# Side-chain changes in a nanobody against a Bro-N domain-containing protein

The target is a bacterial Bro-N domain-containing protein, or possibly one domain of it.

Target sequence: MVDKPNKLIVFQSKEIRRIWHEDEWYYSVVDIVAALTDSTNPRDYWYKMKIRVKEEDGFEPSTVCRQLKVEAPDGKMRATDCSNTEGVLRIIQ

Starting nanobody, numbered sequentially along the chain: QVQLVESGGGLVQAEGSLRLSCLVSGDVRFLIDIGWYRQAPGKQREFVARIRLLEPIEYADSVRGRFTISKDNSKKTLYLQMGSLQPEDTAVYYCRLGGKGDYWGQGTQVTVSS

This is the structural model for those sequences.
Amino acid sequence: MVDKPNKLIVFQSKEIRRIWHEDEWYYSVVDIVAALTDSTNPRDYWYKMKIRVKEEDGFEPSTVCRQLKVEAPDGKMRATDCSNTEGVLRIIQ
Amino acid sequence: QVQLVESGGGLVQAEGSLRLSCLVSGDVRFLIDIGWYRQAPGKQREFVARIRLLEPIEYADSVRGRFTISKDNSKKTLYLQMGSLQPEDTAVYYCRLGGKGDYWGQGTQVTVSS
Repeated sequence: MVDKPNKLIVFQSKEIRRIWHEDEWYYSVVDIVAALTDSTNPRDYWYKMKIRVKEEDGFEPSTVCRQLKVEAPDGKMRATDCSNTEGVLRIIQ
Repeated sequence: QVQLVESGGGLVQAEGSLRLSCLVSGDVRFLIDIGWYRQAPGKQREFVARIRLLEPIEYADSVRGRFTISKDNSKKTLYLQMGSLQPEDTAVYYCRLGGKGDYWGQGTQVTVSS
């Protein structure tokens, strides 16, 4: 039985990592991109997307992101870009 | 600016199937906060199905199990696969995009004959 309380949710049939930070949930942006795009390389997609959003909108996605530690597949905690729901909406819309 | 154009409606016999499409154009990166509504003659517009960020896909009780919402982000197209159609499903079907704005398509007519 896999223990996933509060750290993992399912969105569009994909698992999204999250962490409670500053009284709200922050979500792994790479995991959201993976769910939205079905990309085989969501980390690369996210990297390119950050550049594209800045060029198109003049908005730096990093301003709504935090480097927060979430569990990697190997079980280690690693920092990755995370954002709250509002920040994710600013990035993807 | 964003525009939504529905297509795929028509006349179909009861128990038949149709697939509706909604093509989204303009400044939209991903199809999220997007869904289908319908309006039968003399009735108020009602919710059918929608996709929202970080939520399970939602369906109206009257269509659950018969209709399937889906999307293809690369084609900027939202779909509604309608199965086991009944005369009560006769309506104009509208695509709606929420979020920063509130955008609606012109609608596509679905008529289910017995």

Every structure and binding outcome discussed here is a computational prediction, not a measurement.

## I51R+G99S

What does I51R+G99S do to the strength of the complex? It is predicted to weaken it relative to the starting design, which remains our reference. Binder Ile51 in CDR2 only grazes target Gln12, as Gly99 in CDR3 does target Gln93, yet the variant has no reliable bound arrangement. Such light contacts do not explain the loss, and neither change can be blamed individually.

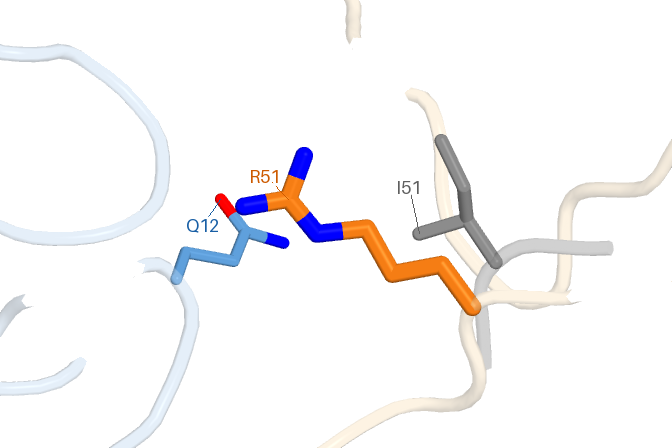
I51R near target Gln12, with the old side chain in gray, the new one in orange and the target in blue. Dashes in these pictures mark polar contacts in a single prediction; the text counts only contacts that most of the models share.

## R29K+F30S

How would you describe binding after R29K+F30S? It is severely impaired in the prediction. In the reference's CDR1, Arg29 forms salt bridges with target Glu56 and Asp57, while Phe30 rests against target Leu36, Thr37, Tyr45, Met49 and Ile92. The variant cannot be placed with confidence. A small, polar serine would plausibly leave that mostly hydrophobic patch uncovered, though this pair alone cannot separate the two effects.

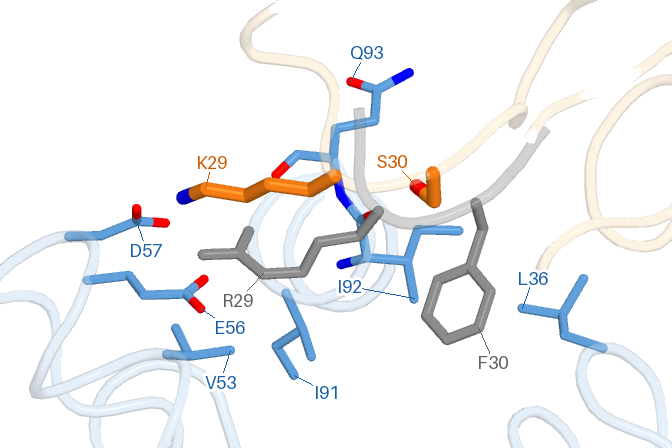
R29K+F30S laid onto the reference pose, with target residues including Leu36, Glu56, Asp57 and Ile92.

## I34M

Is I34M likely to gain or lose affinity? Probably neither: predicted affinity holds, and the reference stays. Binder position 34, in CDR1, makes no lasting contact with the target as either isoleucine or methionine, so this exchange of hydrophobic side chains appears to matter little to the interface.

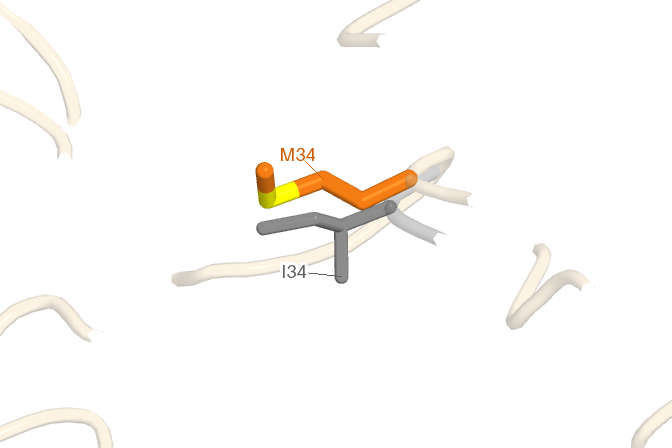
I34M, with no target residue near enough to be drawn.

## R29K

Is R29K alone going to bind the target worse? No, it is predicted to bind about equally, and we keep arginine. Binder Arg29 pairs with target Glu56 and Asp57, lies against Val53 and Ile92, and hydrogen-bonds to the Gln93 backbone. Lysine retains only the Asp57 bridge and approaches the like charge of target Arg52.

New hydrogen bonds from binder Lys71 and Asn73, to target Gln12 and the Leu36 backbone respectively, may compensate. Since lysine is tolerated, F30S becomes the likelier cause of the earlier pair's large loss.

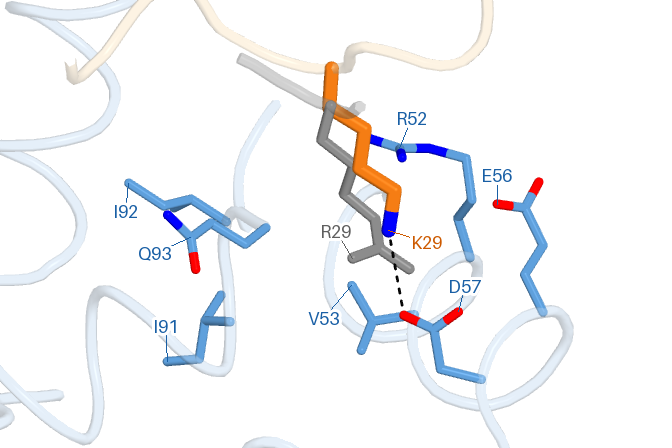
R29K among target residues including Arg52, Val53, Glu56 and Asp57.

## L31V

What does L31V do to the strength of the complex? It strengthens the modelled complex, and this variant becomes the reference. Neither leucine nor valine at this CDR1 position touches the target consistently. Next door, binder Ile32 trades target Phe11 for Leu36. Binder Asn73 gains a hydrogen bond to the target Ala35 backbone, while Arg29 comes near the positive target Arg52. The shorter, beta-branched valine may alter how the loop sits, but no direct contact explains the gain.

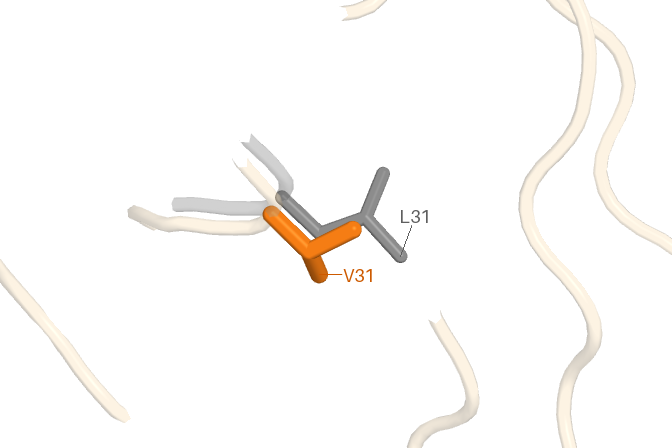
L31V, with no target residue close enough to appear.

## F30W

How does binding fare with F30W? It is predicted to be greatly impaired. Binder Phe30 fits against target Leu36, Thr37, Tyr45, Met49 and Ile92, whereas the tryptophan variant finds no dependable placement. Both side chains are aromatic, so the likely difficulty is the size and shape of the double ring.

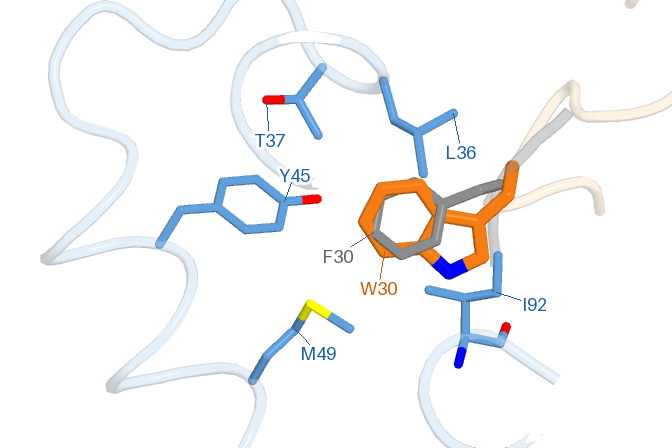
F30W with target Leu36, Thr37, Tyr45, Met49 and Ile92.

## L53S+G99L

Should we expect L53S+G99L to gain or lose affinity? We should expect a large loss. Binder Leu53 in CDR2 nestles among target Phe11, Val88, Leu89 and Ile92, while Gly99 merely brushes target Gln93. No convincing complex emerges for the variant. Serine may give up important hydrophobic packing, and leucine may crowd or stiffen CDR3, so either change could contribute.

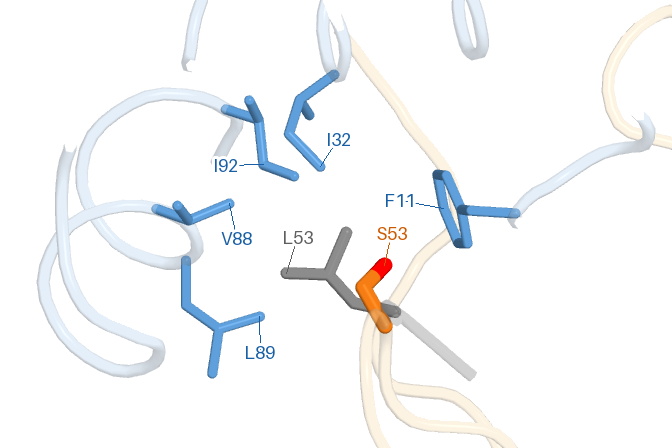
L53S with target Phe11, Ile32, Val88, Leu89 and Ile92.

## L53W

Is L53W going to bind the target worse? Yes, far worse, according to the prediction. Leucine's fit against target Phe11, Val88, Leu89 and Ile92 gives way to an uncertain binding mode. Tryptophan offers plenty of nonpolar surface, which suggests that this site also limits the size or shape of what it accepts.

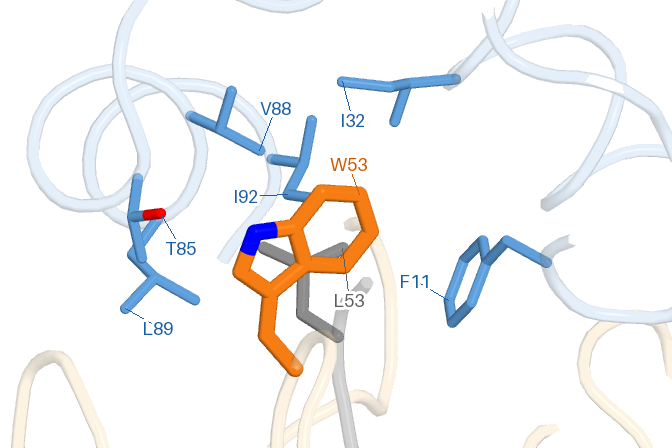
L53W amid target residues including Phe11, Thr85, Val88, Leu89 and Ile92.

## L54Q

What effect does L54Q have on the strength of the complex? It sharply weakens the computed complex. Binder Leu54, also in CDR2, lies against target Tyr27 and Ile32; with glutamine, the nanobody has no trustworthy position on the target. A polar amide is probably a poor partner for these side chains, because burying it costs hydrogen bonds to water.

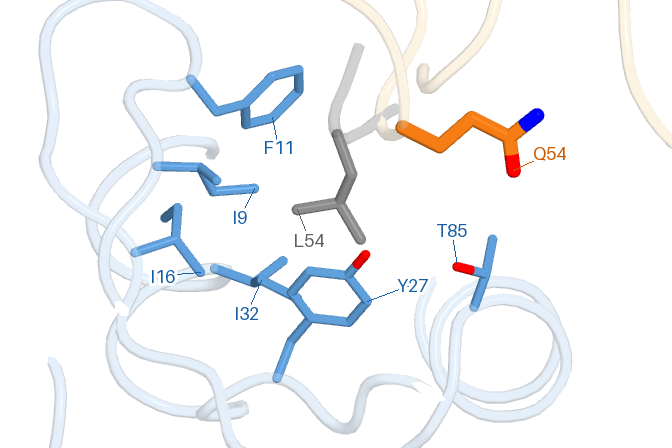
L54Q laid onto the reference pose, with target residues including Phe11, Tyr27 and Ile32.

## L54W

How would you characterise binding with L54W? It is essentially unchanged in the prediction, so leucine stays. Tryptophan keeps target Tyr27 and Ile32 and also reaches the target strand residues Ile9 and Phe11. Other contacts shift both ways: binder Ile32 picks up target Leu89, for instance, while binder Leu53 lets go of target Ile92. Position 54 seems to have room for a large hydrophobe without profiting from it.

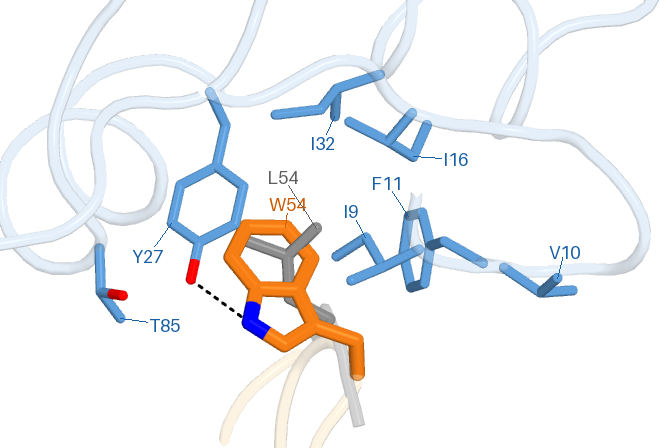
L54W beside target residues including Ile9, Phe11, Tyr27 and Ile32.

## F30M

Is F30M likely to gain or lose affinity? It is predicted to gain, and it joins L31V in the reference. Methionine keeps phenylalanine's target partners, Leu36, Thr37, Tyr45, Met49 and Ile92, and its backbone now hydrogen-bonds to that of Ile92. Binder Arg29 also bonds to the target Arg90 backbone and no longer sits close to Arg52. A flexible hydrophobic chain may cover this patch while letting the loop settle more comfortably than a rigid ring does.

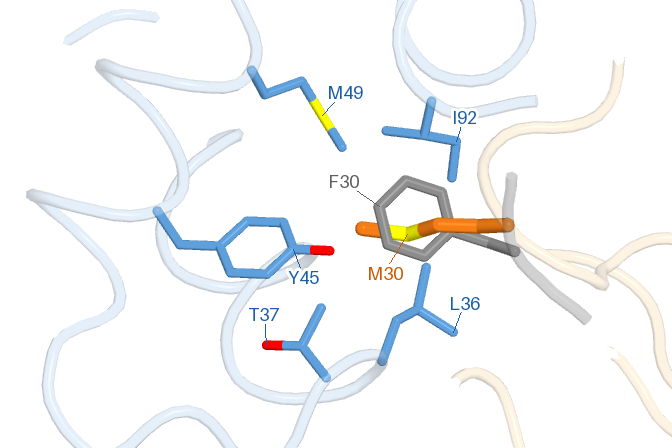
F30M against target Leu36, Thr37, Tyr45, Met49 and Ile92.

## I34M on the L31V+F30M background

Is I34M going to bind worse in this altered loop? No, predicted binding is again about equal, and the change is not kept. Neither side chain steadily engages the target. Binder Leu54 gains a contact with target Thr85 and binder Met30 loses one with target Met49, with no evident net effect.

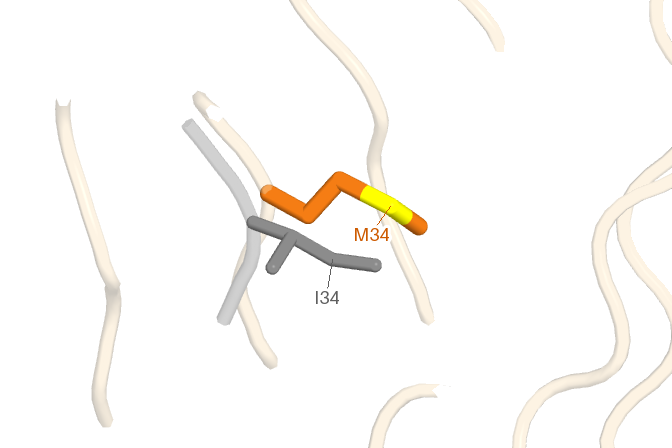
I34M, with no target residue within drawing range.

## D33E

What does D33E do to the strength of the complex? It is predicted to weaken it greatly. Binder Asp33 in CDR1 only skims target Leu89 and Gln93, yet with glutamate no well-defined complex appears. The extra methylene might push a negative charge toward the nonpolar Leu89, but these faint contacts cannot establish the cause.

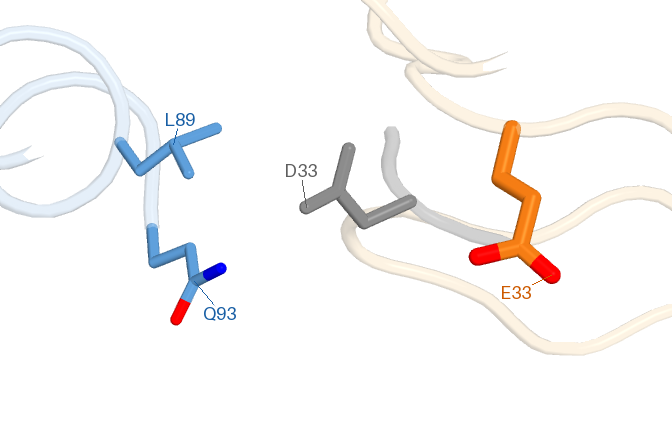
D33E near target Leu89 and Gln93.

## L53Y

What becomes of binding with L53Y? Computed binding is badly impaired. Where binder Leu53 meets target Phe11, Val88, Leu89 and Ile92, tyrosine leaves the docking unresolved. As with tryptophan, bulk is a plausible problem, and the hydroxyl may also lack a partner on this oily surface.

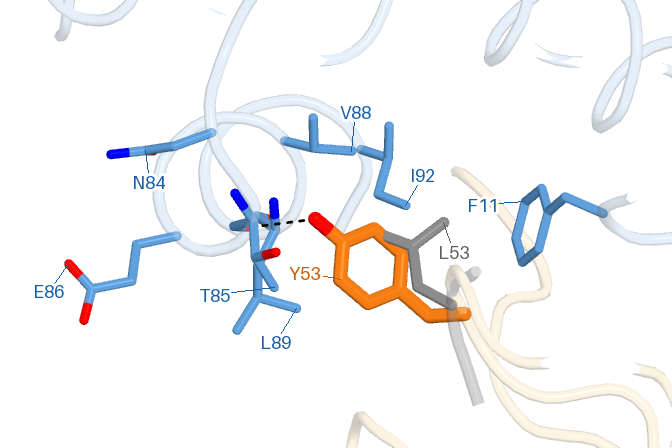
L53Y with target residues including Phe11, Thr85, Val88, Leu89 and Ile92.

## L53F

Would you expect L53F to gain or lose affinity? The prediction is a loss, though a smaller one than with tyrosine. Phenylalanine keeps all of leucine's partners and adds target Ile32 and Thr85. Despite some gains elsewhere, binder Met30 loses target Thr37, and binder Arg29 and Lys100 lose hydrogen bonds to target Arg90 and Gln93 respectively. The ring may fit only by disturbing the rest of the interface, so touching more residues need not help.

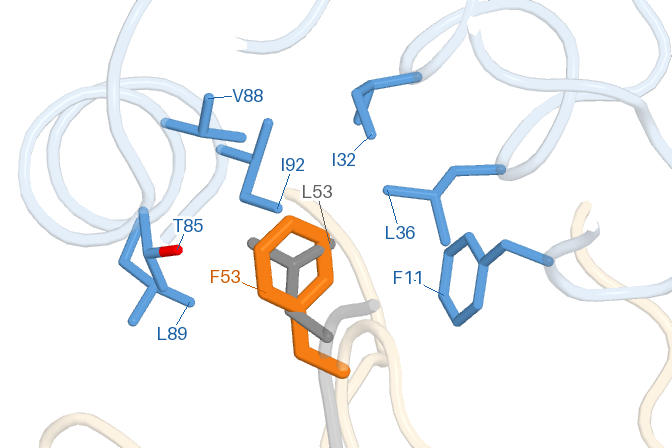
L53F among target residues including Phe11, Ile32, Thr85, Val88, Leu89 and Ile92.

## I32T+K100R

Is I32T+K100R going to bind the target worse? Yes, it is predicted to bind much worse. Binder Ile32 in CDR1 leans on target Ile92 and uses its backbone to hydrogen-bond to Gln93. Binder Lys100 in CDR3 holds that same glutamine through packing and hydrogen bonds. The variant has no secure placement. Threonine reduces nonpolar surface and arginine enlarges the charged tip, and either might upset this shared site.

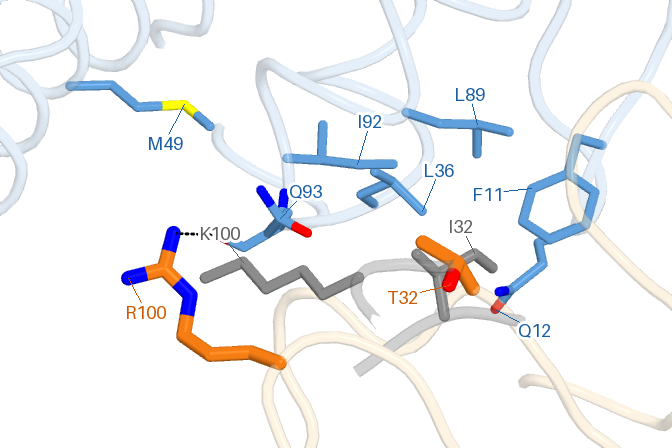
I32T+K100R with target residues including Leu36, Leu89, Ile92 and Gln93.

## D33Q+L97Y

How does D33Q+L97Y affect the strength of the complex? It is predicted to strengthen it, and both changes enter the reference. Binder Gln33 settles against target Leu89, which aspartate hardly reaches. In CDR3, Tyr97 lightly touches target Gln93, where leucine has no stable contact. Framework Lys71 gains a hydrogen bond to the target Leu36 backbone, while binder Arg29, Met30 and Asn73 each give up a hydrogen bond.

Glutamine resembles glutamate in length but is neutral, so the contrast with D33E suggests that an uncharged side chain suits Leu89. Tyr97 arrives with it, however, and the credit belongs to the pair.

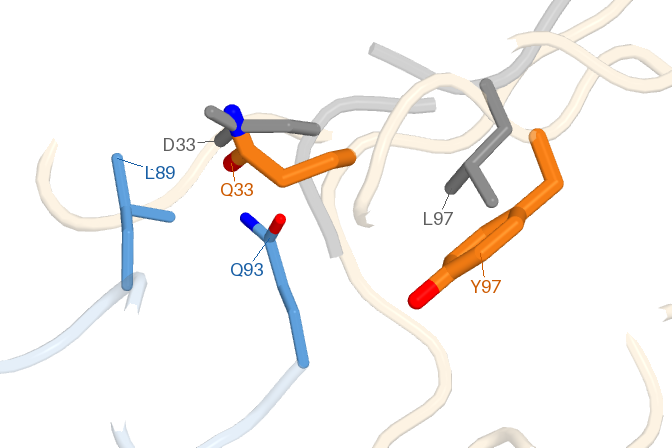
D33Q+L97Y beside target Leu89 and Gln93.

## I32T+I34M

Is I32T+I34M likely to gain or lose affinity? It is expected to lose, and the reference stands. Binder Ile32 contacts target Leu36 and Ile92, but threonine keeps only Leu36, and position 34 still has no steady partner. Binder Lys100 also loses its backbone hydrogen bond to target Gln93, although Lys71 gains a bond to target Gln12. Because I34M alone is neutral in earlier backgrounds, the smaller, more polar Thr32 is the likelier cause.

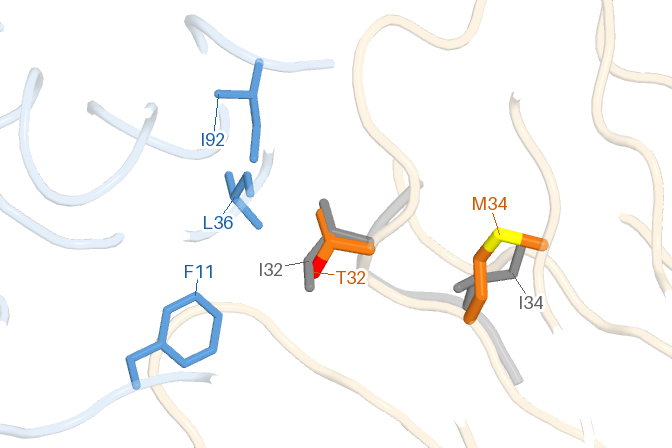
I32T+I34M with target Phe11, Leu36 and Ile92.

## F30M+L31V+D33Q+L97Y

Which design comes out best overall? It is the one carrying F30M+L31V+D33Q+L97Y, which is predicted to bind far better than the starting nanobody and has a confidently modelled interface.

Final sequence: QVQLVESGGGLVQAEGSLRLSCLVSGDVRMVIQIGWYRQAPGKQREFVARIRLLEPIEYADSVRGRFTISKDNSKKTLYLQMGSLQPEDTAVYYCRYGGKGDYWGQGTQVTVSS

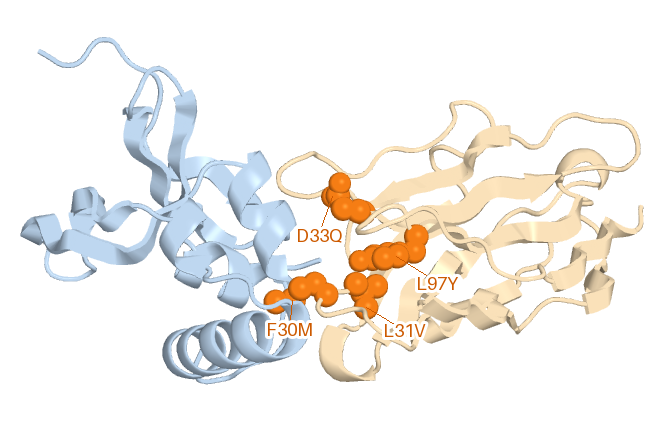
The whole final complex, with the target in pale blue, the binder in pale orange and the side chains that differ from the start as orange spheres.

So what does this target want from a binder? The predictions favor well-fitted hydrophobic side chains from CDR1 and CDR2 on a largely helical surface. Binder Met30 covers the patch around target Leu36, Tyr45 and Met49, and binder Ile32 spans target Leu36 and Ile92. Binder Leu53 fits among target Phe11, Val88, Leu89 and Ile92, while position 54 accepts leucine or tryptophan against target Phe11, Tyr27 and Ile32.

Around this core, the favored designs keep a positive residue at binder position 29 near target Glu56 and Asp57, and a backbone hydrogen bond from binder Lys100 to target Gln93. The predictions also prefer valine at 31, apparently for indirect reasons, and Gln33 together with Tyr97. They argue against tryptophan and probably serine at 30, aromatic rings at 53, glutamine at 54, glutamate at 33, and probably threonine at 32.